# Mutations in a minibinder against bacterial peptide deformylase

The starting design is a 94-residue helical minibinder directed at bacterial peptide deformylase.

Target: MQHPSDYEIRYYGHPDLRKKAKLVGKLTPEILEICEKMLEKMLSLSHCIGFAGPQLGVNLRIFVIREEKFLPDGGYYFAEPEVIINPVFSQPSQELETMTEGCMSLPGIHVEVTRPKSMQVCYLNLKGEAVEEKVEDFRARMFMHENDHLNGVLHIDRMDPKKRKEIEPLLREMKKRYNRPLV

Starting design: SSFAVFFAELMQAMADFDNSEDEDMDDEDREATLERIIEMAKVAIKLLDESDDIDPDNFEQIMEFLKEQLEIYTEALEELRSNGSSSDDERERR

In silico complex, binder last:
């Protein structure tokens, strides 16, 4: 039996963000409910494009995403939400790209992160179907960002060390603000 | 990598078995499917051990997962056989 979660965002300093998430064995009704709750949380926030399980107190190798799609006329819409279960990554491109990343668990902290431009990923979807996909560009960025959370890695762990030192006061204040016990 | 693709195939086979309607699969078909999943899990362990592109931080967790799944489906196969054969009928009485 899985421990229930409150599905509230874990913020920087919370120990859940540093755990290695466990692989899902069987897609039980309880697991499917967890996936639905993670989707609900993401969809409740107008600008959220993804959550990994650890960010919501779920110590399982699951993440949810919804990719922004831009229209030629300047509008955009969200693609259908997706659930990614037990992702395994391989064949990272030698070509790298540096992009600015944000994270719901570290509000206001945007950092430049260098990652492969593409890679191969295999995972289960919500229907229990195995998917093999080459992810590229922003989709690859989203996948690698969320996969880092499954391994207890935050985007600040991948920033330039000198710049990382510069934001340390902001990180200390964030930890105090979001992890203070309430009385 | 050959591991990642094979692991996806294993996960598909496990999900299909776990979600199958039992009334549509007789004991012979269930036994054959369990035997296939067990063999796939063994192959996946070997492929993981031979792989060179799996994150070392994930290697131990994936290996432990595969060994756990191998045990789970092996026990399921033994249970099925104990209910369906004369030699396994004795195990039920114990």
């Amino acid at each position: 039996m899985q421990h229930p979660s409150d599905y509230e965002i874990r913020y920087y300093g919370h120990p859940d963000l540093r755990k290695k998430a466990k692989l899902v064995g069987k897609l039980t009704p309880e697991i499917l409910e967890i996936c639905e709750k993670m989707l609900e949380k993401m969809l409740s926030l107008s600008h959220c494009i993804g959550f990994a399980g650890p960010q919501l107190g779920v110590n399982l190798r699951i993440f949810v995403i919804r990719e922004e799609k831009f229209l030629p006329d300047g509008g955009y819409y969200f693609a259908e939400p997706e659930v990614i279960i037990n992702p395994v990554f391989s064949q990272p491109s030698q070509e790298l790209e540096t992009m600015t990343e944000g994270c719901m668990s570290l509000p206001g902290i945007h950092v430049e992160v260098t990652r492969p431009k593409s890679m191969q990923v295999c995972y289960l979807n919500l229907k229990g179907e195995a998917v093999e996909e080459k992810v590229e560009d922003f989709r690859a960025r989203m996948f690698m960002h969320e996969n880092d959370h499954l391994n207890g890695v935050l985007h600040i762990d991948r920033m330039d060390p000198k710049k990382r030192k510069e934001i340390e006061p902001l990180l200390r204040e964030m930890k105090k603000r979001y992890n203070r016990p309430l009385v | 990598s050959s591991f990642a693709v094979f692991f996806a195939e294993l996960m598909q086979a496990m999900a299909d078995f776990d979600n199958s309607e039992d009334e549509d699969m007789d004991d012979e078909d269930r036994e054959a499917t369990l035997e296939r999943i067990i063999e796939m899990a063994k192959v996946a362990i070997k492929l993981l051990d031979e792989s060179d592109d799996i994150d070392p931080d994930n290697f131990e967790q994936i290996m432990e997962f595969l060994k756990e799944q191998l045990e789970i489906y092996t026990e399921a196969l033994e249970e099925l056989r104990s209910n369906g054969s004369s030699s396994d009928d004795e195990r039920e009485r114990r």

Binder helix 1 lies across target strands carrying V88, C122 to L124 and G128 to A130, while helix 3 meets the target loop from K20 to G25. Every structure and binding effect described here is a computational prediction, not a measurement. Each step mutates the current lead, the best design so far, and is judged against it.

## 1. A4R/A8E/F65M

Binder A4 rests on target V88, A8 on C122, and F65 on L23, V24 and G25. Predicted affinity decreases sharply, and no reliable pose emerges. Long charged side chains may fit poorly on these largely nonpolar strand sites, though the mutations cannot be separated.

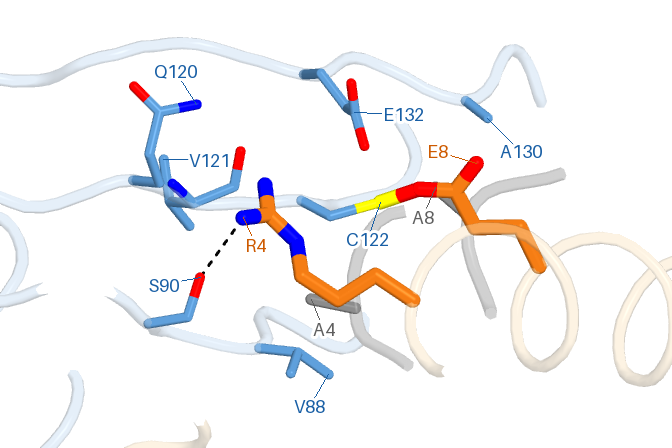
A4R and A8E near target V88, C122 and E132, with old side chains gray, new ones orange and target residues blue. In every panel, a dashed line is a polar contact in that particular model; only those that persist from model to model count as bonds in the text.

## 2. F3Y/Q12D/D53N

Binder Q12 hydrogen-bonds to the backbone of target G128 and A130, while F3 grazes V88 and D53 grazes F89 to Q91. The mutations shift predicted binding very unfavorably. The complex cannot be modelled with confidence. One possible cause is that aspartate is shorter than glutamine and cannot donate hydrogen bonds.

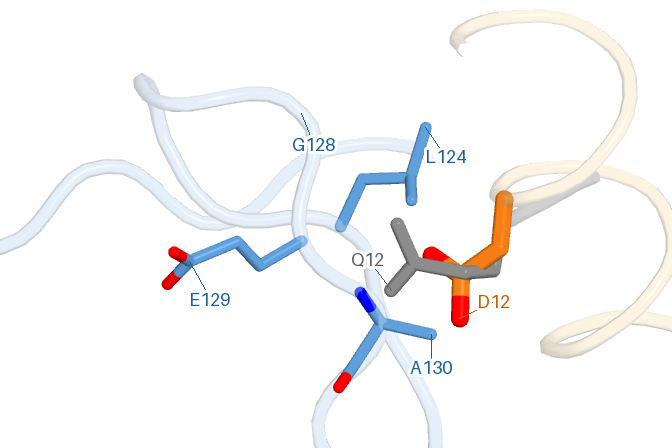
Q12D near target G128 to A130, with the variant laid onto the earlier pose.

## 3. A8M

This step changes only binder A8, which lies against target C122. The computed binding outlook is negative. Methionine reaches further, to target A130, V131 and E132, but binder M11 loses N86 and I62 loses L23. The extra bulk probably nudges the binder out of position.

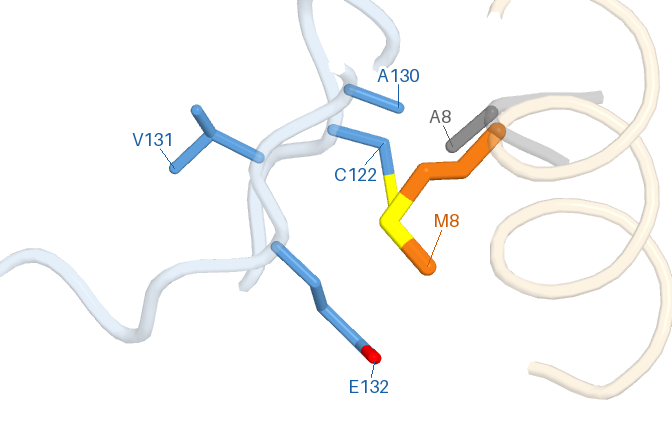
A8M beside target C122, A130, V131 and E132.

## 4. A8V/M11Y/F65L

Binder M11 touches target N86, Y123 and L124, with A8 on C122 and F65 on L23 to G25. Predicted affinity falls steeply, leaving no dependable pose. Crowding under helix 1 and loss of the aromatic ring on helix 3 are both plausible causes.

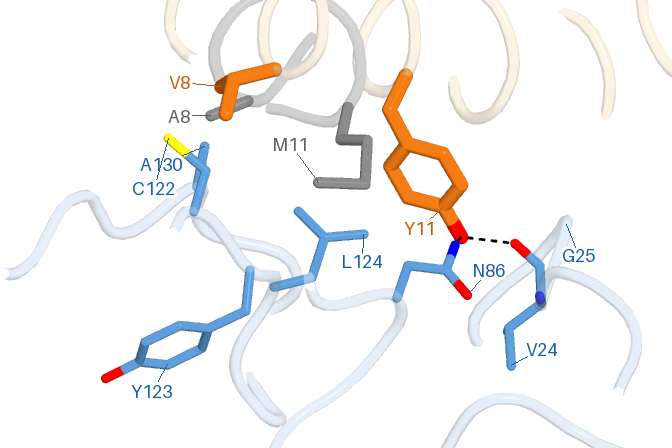
M11Y and A8V near target N86 and C122 to L124.

## 5. Q12R

Besides its backbone hydrogen bonds, binder Q12 packs against target E129 and A130. The mutation shifts modelled binding unfavorably. Arginine keeps only the A130 packing and forms no salt bridge with E129, suggesting that the amide's fit to the backbone matters more here than charge.

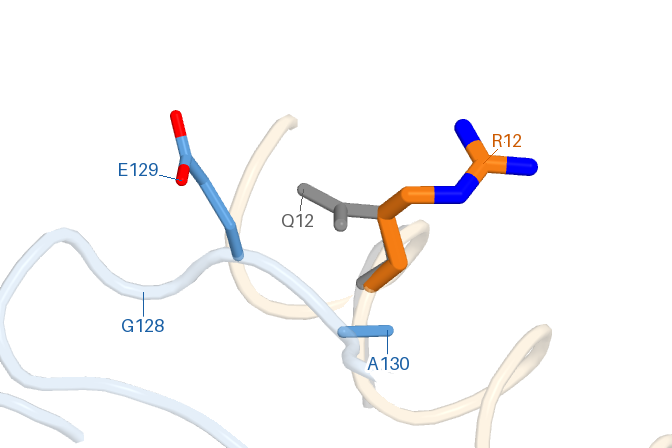
Q12R beside target G128, E129 and A130.

## 6. I72S

Binder I72, on helix 3, has no consistent contact with the target. The predicted binding outlook is positive, and I72S enters the current lead.

Serine makes no consistent contact either. Elsewhere, binder V5 replaces A8 on target C122 and N58 gains a hydrogen bond to N151, while M11 loses Y123 and Q12 its bond to G128. The effect appears indirect, and these contacts do not explain it.

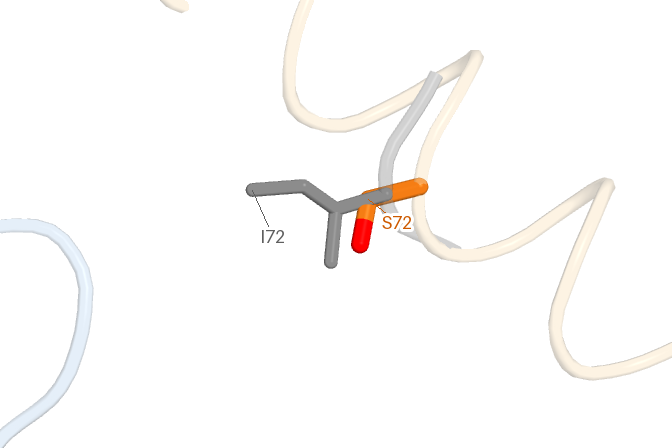
I72S, with no target residue close enough to be drawn.

## 7. A4W/D18W/D53T

Binder A4 now contacts target V88 and C122, D18 lies against K26, and D53 skims F89 to Q91. Computed affinity drops markedly, and the pose becomes uncertain. Tryptophan may be too large at position 4, and at position 18 it removes an acid from beside a lysine.

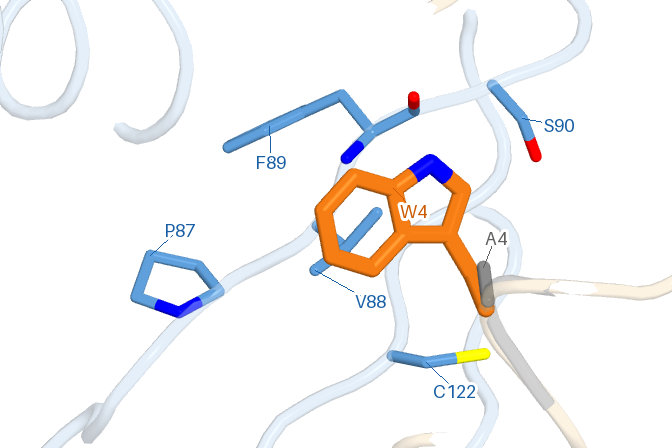
A4W near target V88, F89 and C122, with the variant laid onto the earlier pose.

## 8. F3M/A4E/F65I

Binder F3 and A4 share target V88, A4 also meets C122, and F65 covers L23 to G25. Predicted binding shifts strongly for the worse. No trustworthy pose results, perhaps because a charge lands on a nonpolar patch while both aromatic rings are removed.

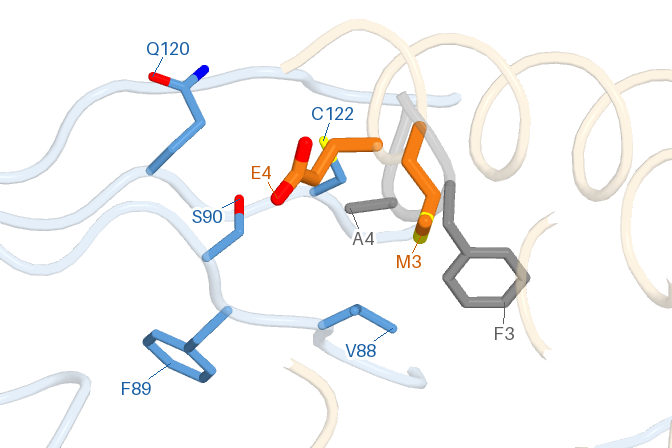
A4E and F3M near target V88 and C122, with the variant laid onto the earlier pose.

## 9. A8I/A15L/Q61R

Binder A8 lightly touches target C122 to L124 and A130, and A15 brushes L27 and G128. Binder Q61 packs against K20 and hydrogen-bonds to the A21 backbone. The modelled binding outlook is strongly negative.

Both larger hydrophobic residues gain packing, I8 on target C122, Y123 and A130, and L15 on K26, L27, L124 and G128. The new arginine, however, loses the A21 bond and sits near target K20 and R61, where like charges may repel.

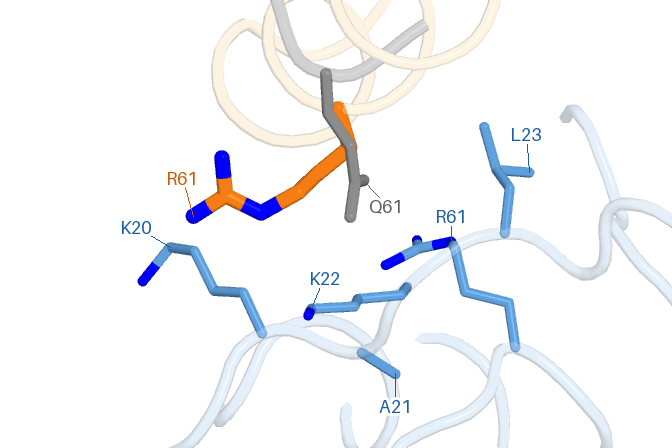
Binder Q61R beside target K20, A21 and R61.

## 10. D18Q/D57P/F65W

Binder D18 touches target K26, the D57 backbone hydrogen-bonds to K20, and F65 spans L23 to G25. Predicted affinity decreases greatly. Q18 adds a hydrogen bond to the target L27 backbone, but P57 loses the K20 bond and W65 retains only L23. Tryptophan seems to fit this loop less well, and proline may disturb helix 3.

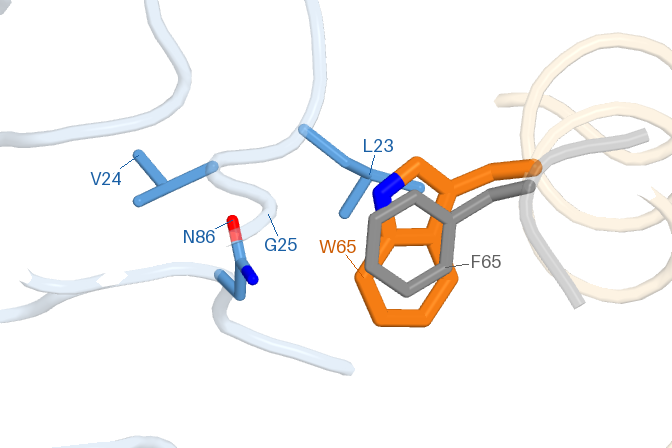
F65W beside target L23, V24 and G25.

## 11. F7M/D53S/D57A

Binder F7 packs against target V88, D53 borders F89 to Q91, and D57 bonds to K20 through its backbone. The set shifts computed binding very unfavorably, with no credible pose. Losing the ring over V88 or the acid near K20 could each contribute.

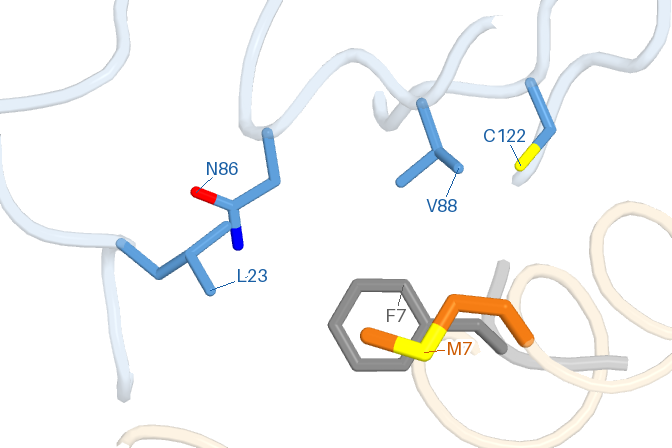
F7M near target L23, N86, V88 and C122.

## 12. D18V

Binder D18 lies against target K26. The predicted binding outlook for this lone mutation is strongly negative. Valine still touches K26, so the missing negative charge is a likely cause, consistent with the setbacks involving D18W and D18Q. Valine's low helix propensity may add to the cost.

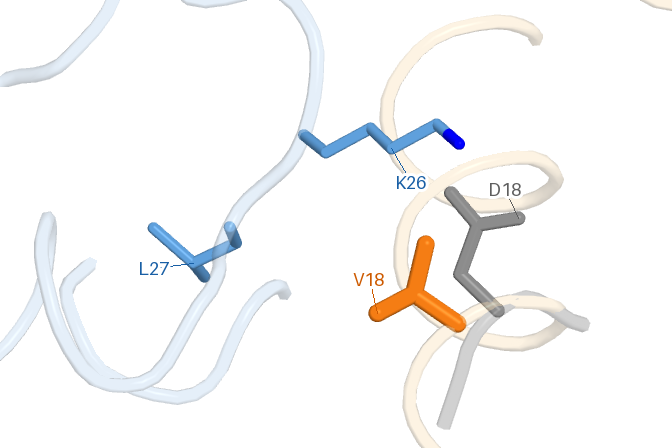
D18V beside target K26 and L27.

## 13. A4L/D53T/I62L

Binder A4 contacts target V88 and C122, D53 grazes F89 to Q91, and I62 rests on L23. Predicted affinity increases, and all three mutations join the current lead.

L4 spreads across target V88, F89 and Q120 to C122, L62 moves to V88, and T53 stays peripheral. Binder A8, M11 and Q12 regain the contacts lost in step 6, while that step's gains disappear. Better nonpolar filling around V88 is a reasonable explanation, though no mutation can be credited alone.

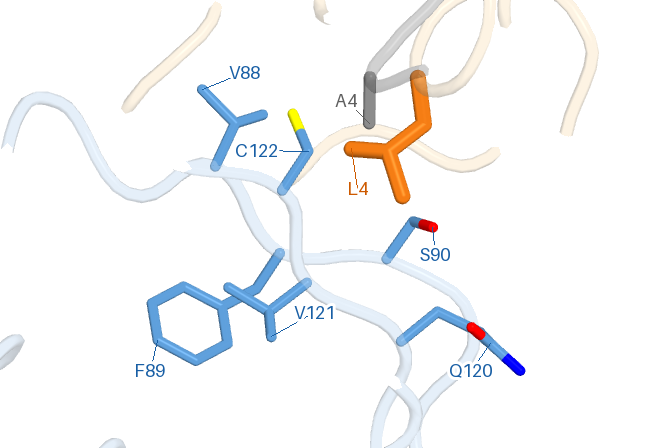
A4L beside target V88, F89 and Q120 to C122.

## 14. F7Y/I54V/F65V

Binder F7 sits on target V88, I54 skirts V88 to S90, and F65 covers L23 to G25. Modelled binding shifts sharply downward. Y7 keeps V88 and V54 only grazes P92, while V65 holds L23 alone and binder D57 and Q61 both lose K20. Valine is probably too small to anchor helix 3 on this loop.

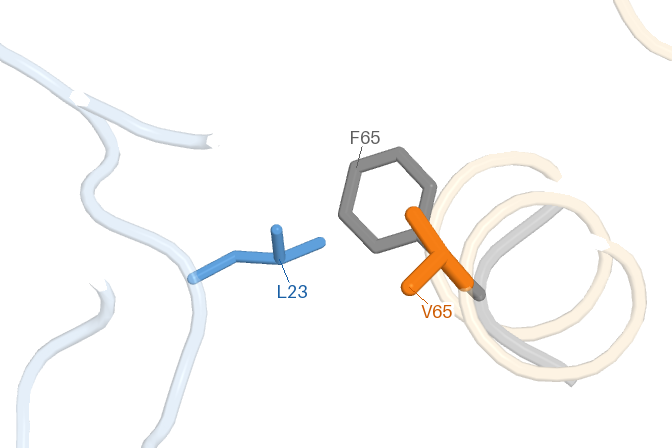
F65V beside target L23, with the old binder laid onto the new pose.

## 15. V5A/A15V/N58M

Binder V5 packs against target E132 and A15 against G128, while N58 only brushes R61 and N151. The computed binding outlook is positive, and the set is carried into the current lead.

V15 adds target L124, M58 packs against L23 and R61, and A5 largely withdraws from E132. The added hydrophobic packing plausibly outweighs the loss of contacts from binder Q12 to E129, and from the D57 backbone and Q61 to K20.

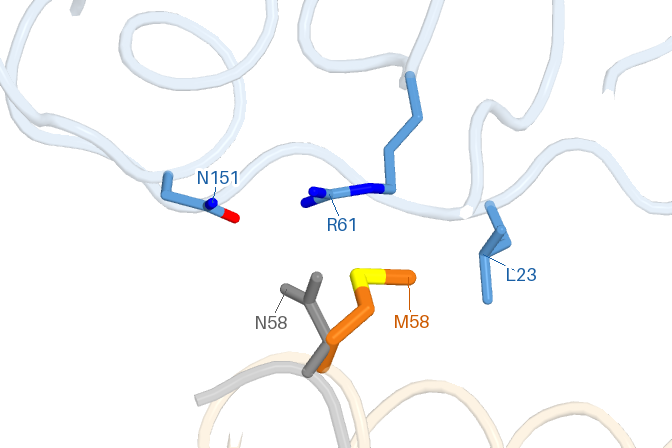
N58M beside target L23, R61 and N151.

## 16. S1T/L4W/A8R

Binder S1 skims target S90 and Q91, L4 covers V88 and Q120 to C122, and A8 touches C122. Predicted affinity falls substantially, and no pose is well supported. Oversized side chains at positions 4 and 8 would fit the pattern of earlier steps.

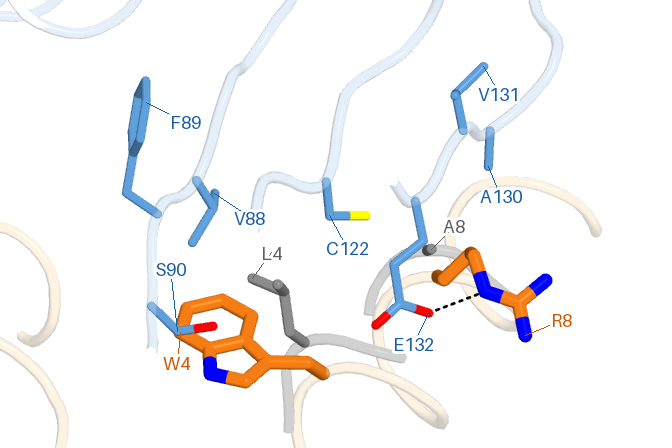
L4W and A8R near target V88, C122 and E132.

## 17. A5H/Q61L/L62I

Binder A5 grazes target E132, Q61 loosely borders K20 to L23, R61 and N151, and L62 packs against V88. The mutations leave predicted binding about where it was, and are not retained. H5 hydrogen-bonds to target E132 and I62 keeps V88. L61 packs against target L23 and R61 as binder M58 loses L23, so gains and losses may cancel.

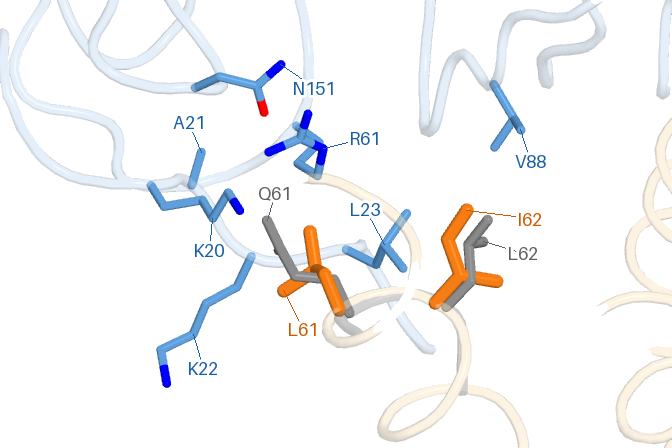
Q61L and L62I near target L23, R61 and V88.

## 18. Q12M

Binder Q12 hydrogen-bonds to the backbone of target G128 and A130 and packs against A130. The modelled binding outlook is negative. Methionine touches E129 and A130 but cannot make those bonds, and new contacts from binder A5 to E132 and T53 to Q91 apparently do not compensate.

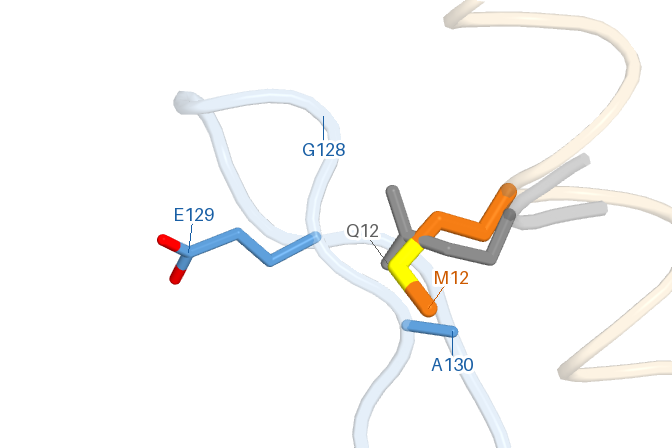
Q12M beside target G128, E129 and A130.

## Final design and what the predictions favor

The best design, from step 15, carries A4L/V5A/A15V/D53T/N58M/I62L/I72S. Its interface is modelled with confidence, and it is predicted to bind far better than the starting design.

Final design: SSFLAFFAELMQAMVDFDNSEDEDMDDEDREATLERIIEMAKVAIKLLDESDTIDPDMFEQLMEFLKEQLESYTEALEELRSNGSSSDDERERR

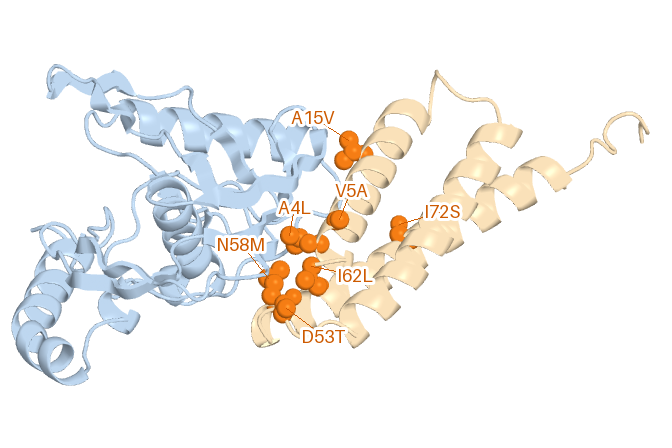
The whole final complex, with the target pale blue, the binder pale orange and side chains that differ from the start as orange spheres.

The predictions favor a hydrophobic core of closely matched sizes. Binder L4, F7 and L62 surround target V88, M11 and V15 cover L124, and M58 and F65 hold L23. Position 8, over target C122, does best as alanine. Every variant replacing F65 fares much worse, though always alongside other mutations.

At the edges, the predictions favor specific polar partners: glutamine at binder position 12 for the target G128 and A130 backbone, aspartate at 18 beside K26, and aspartate at 57, which forms a salt bridge with K20 in the final model. Away from the interface, serine is favored over isoleucine at 72, for unclear reasons.

The changes to avoid are extra bulk at position 8, loss of the amide at 12 and loss of the acid at 18. On the weaker evidence of combined mutations, the predictions also disfavor charge or tryptophan at 4 and a positive charge at 61.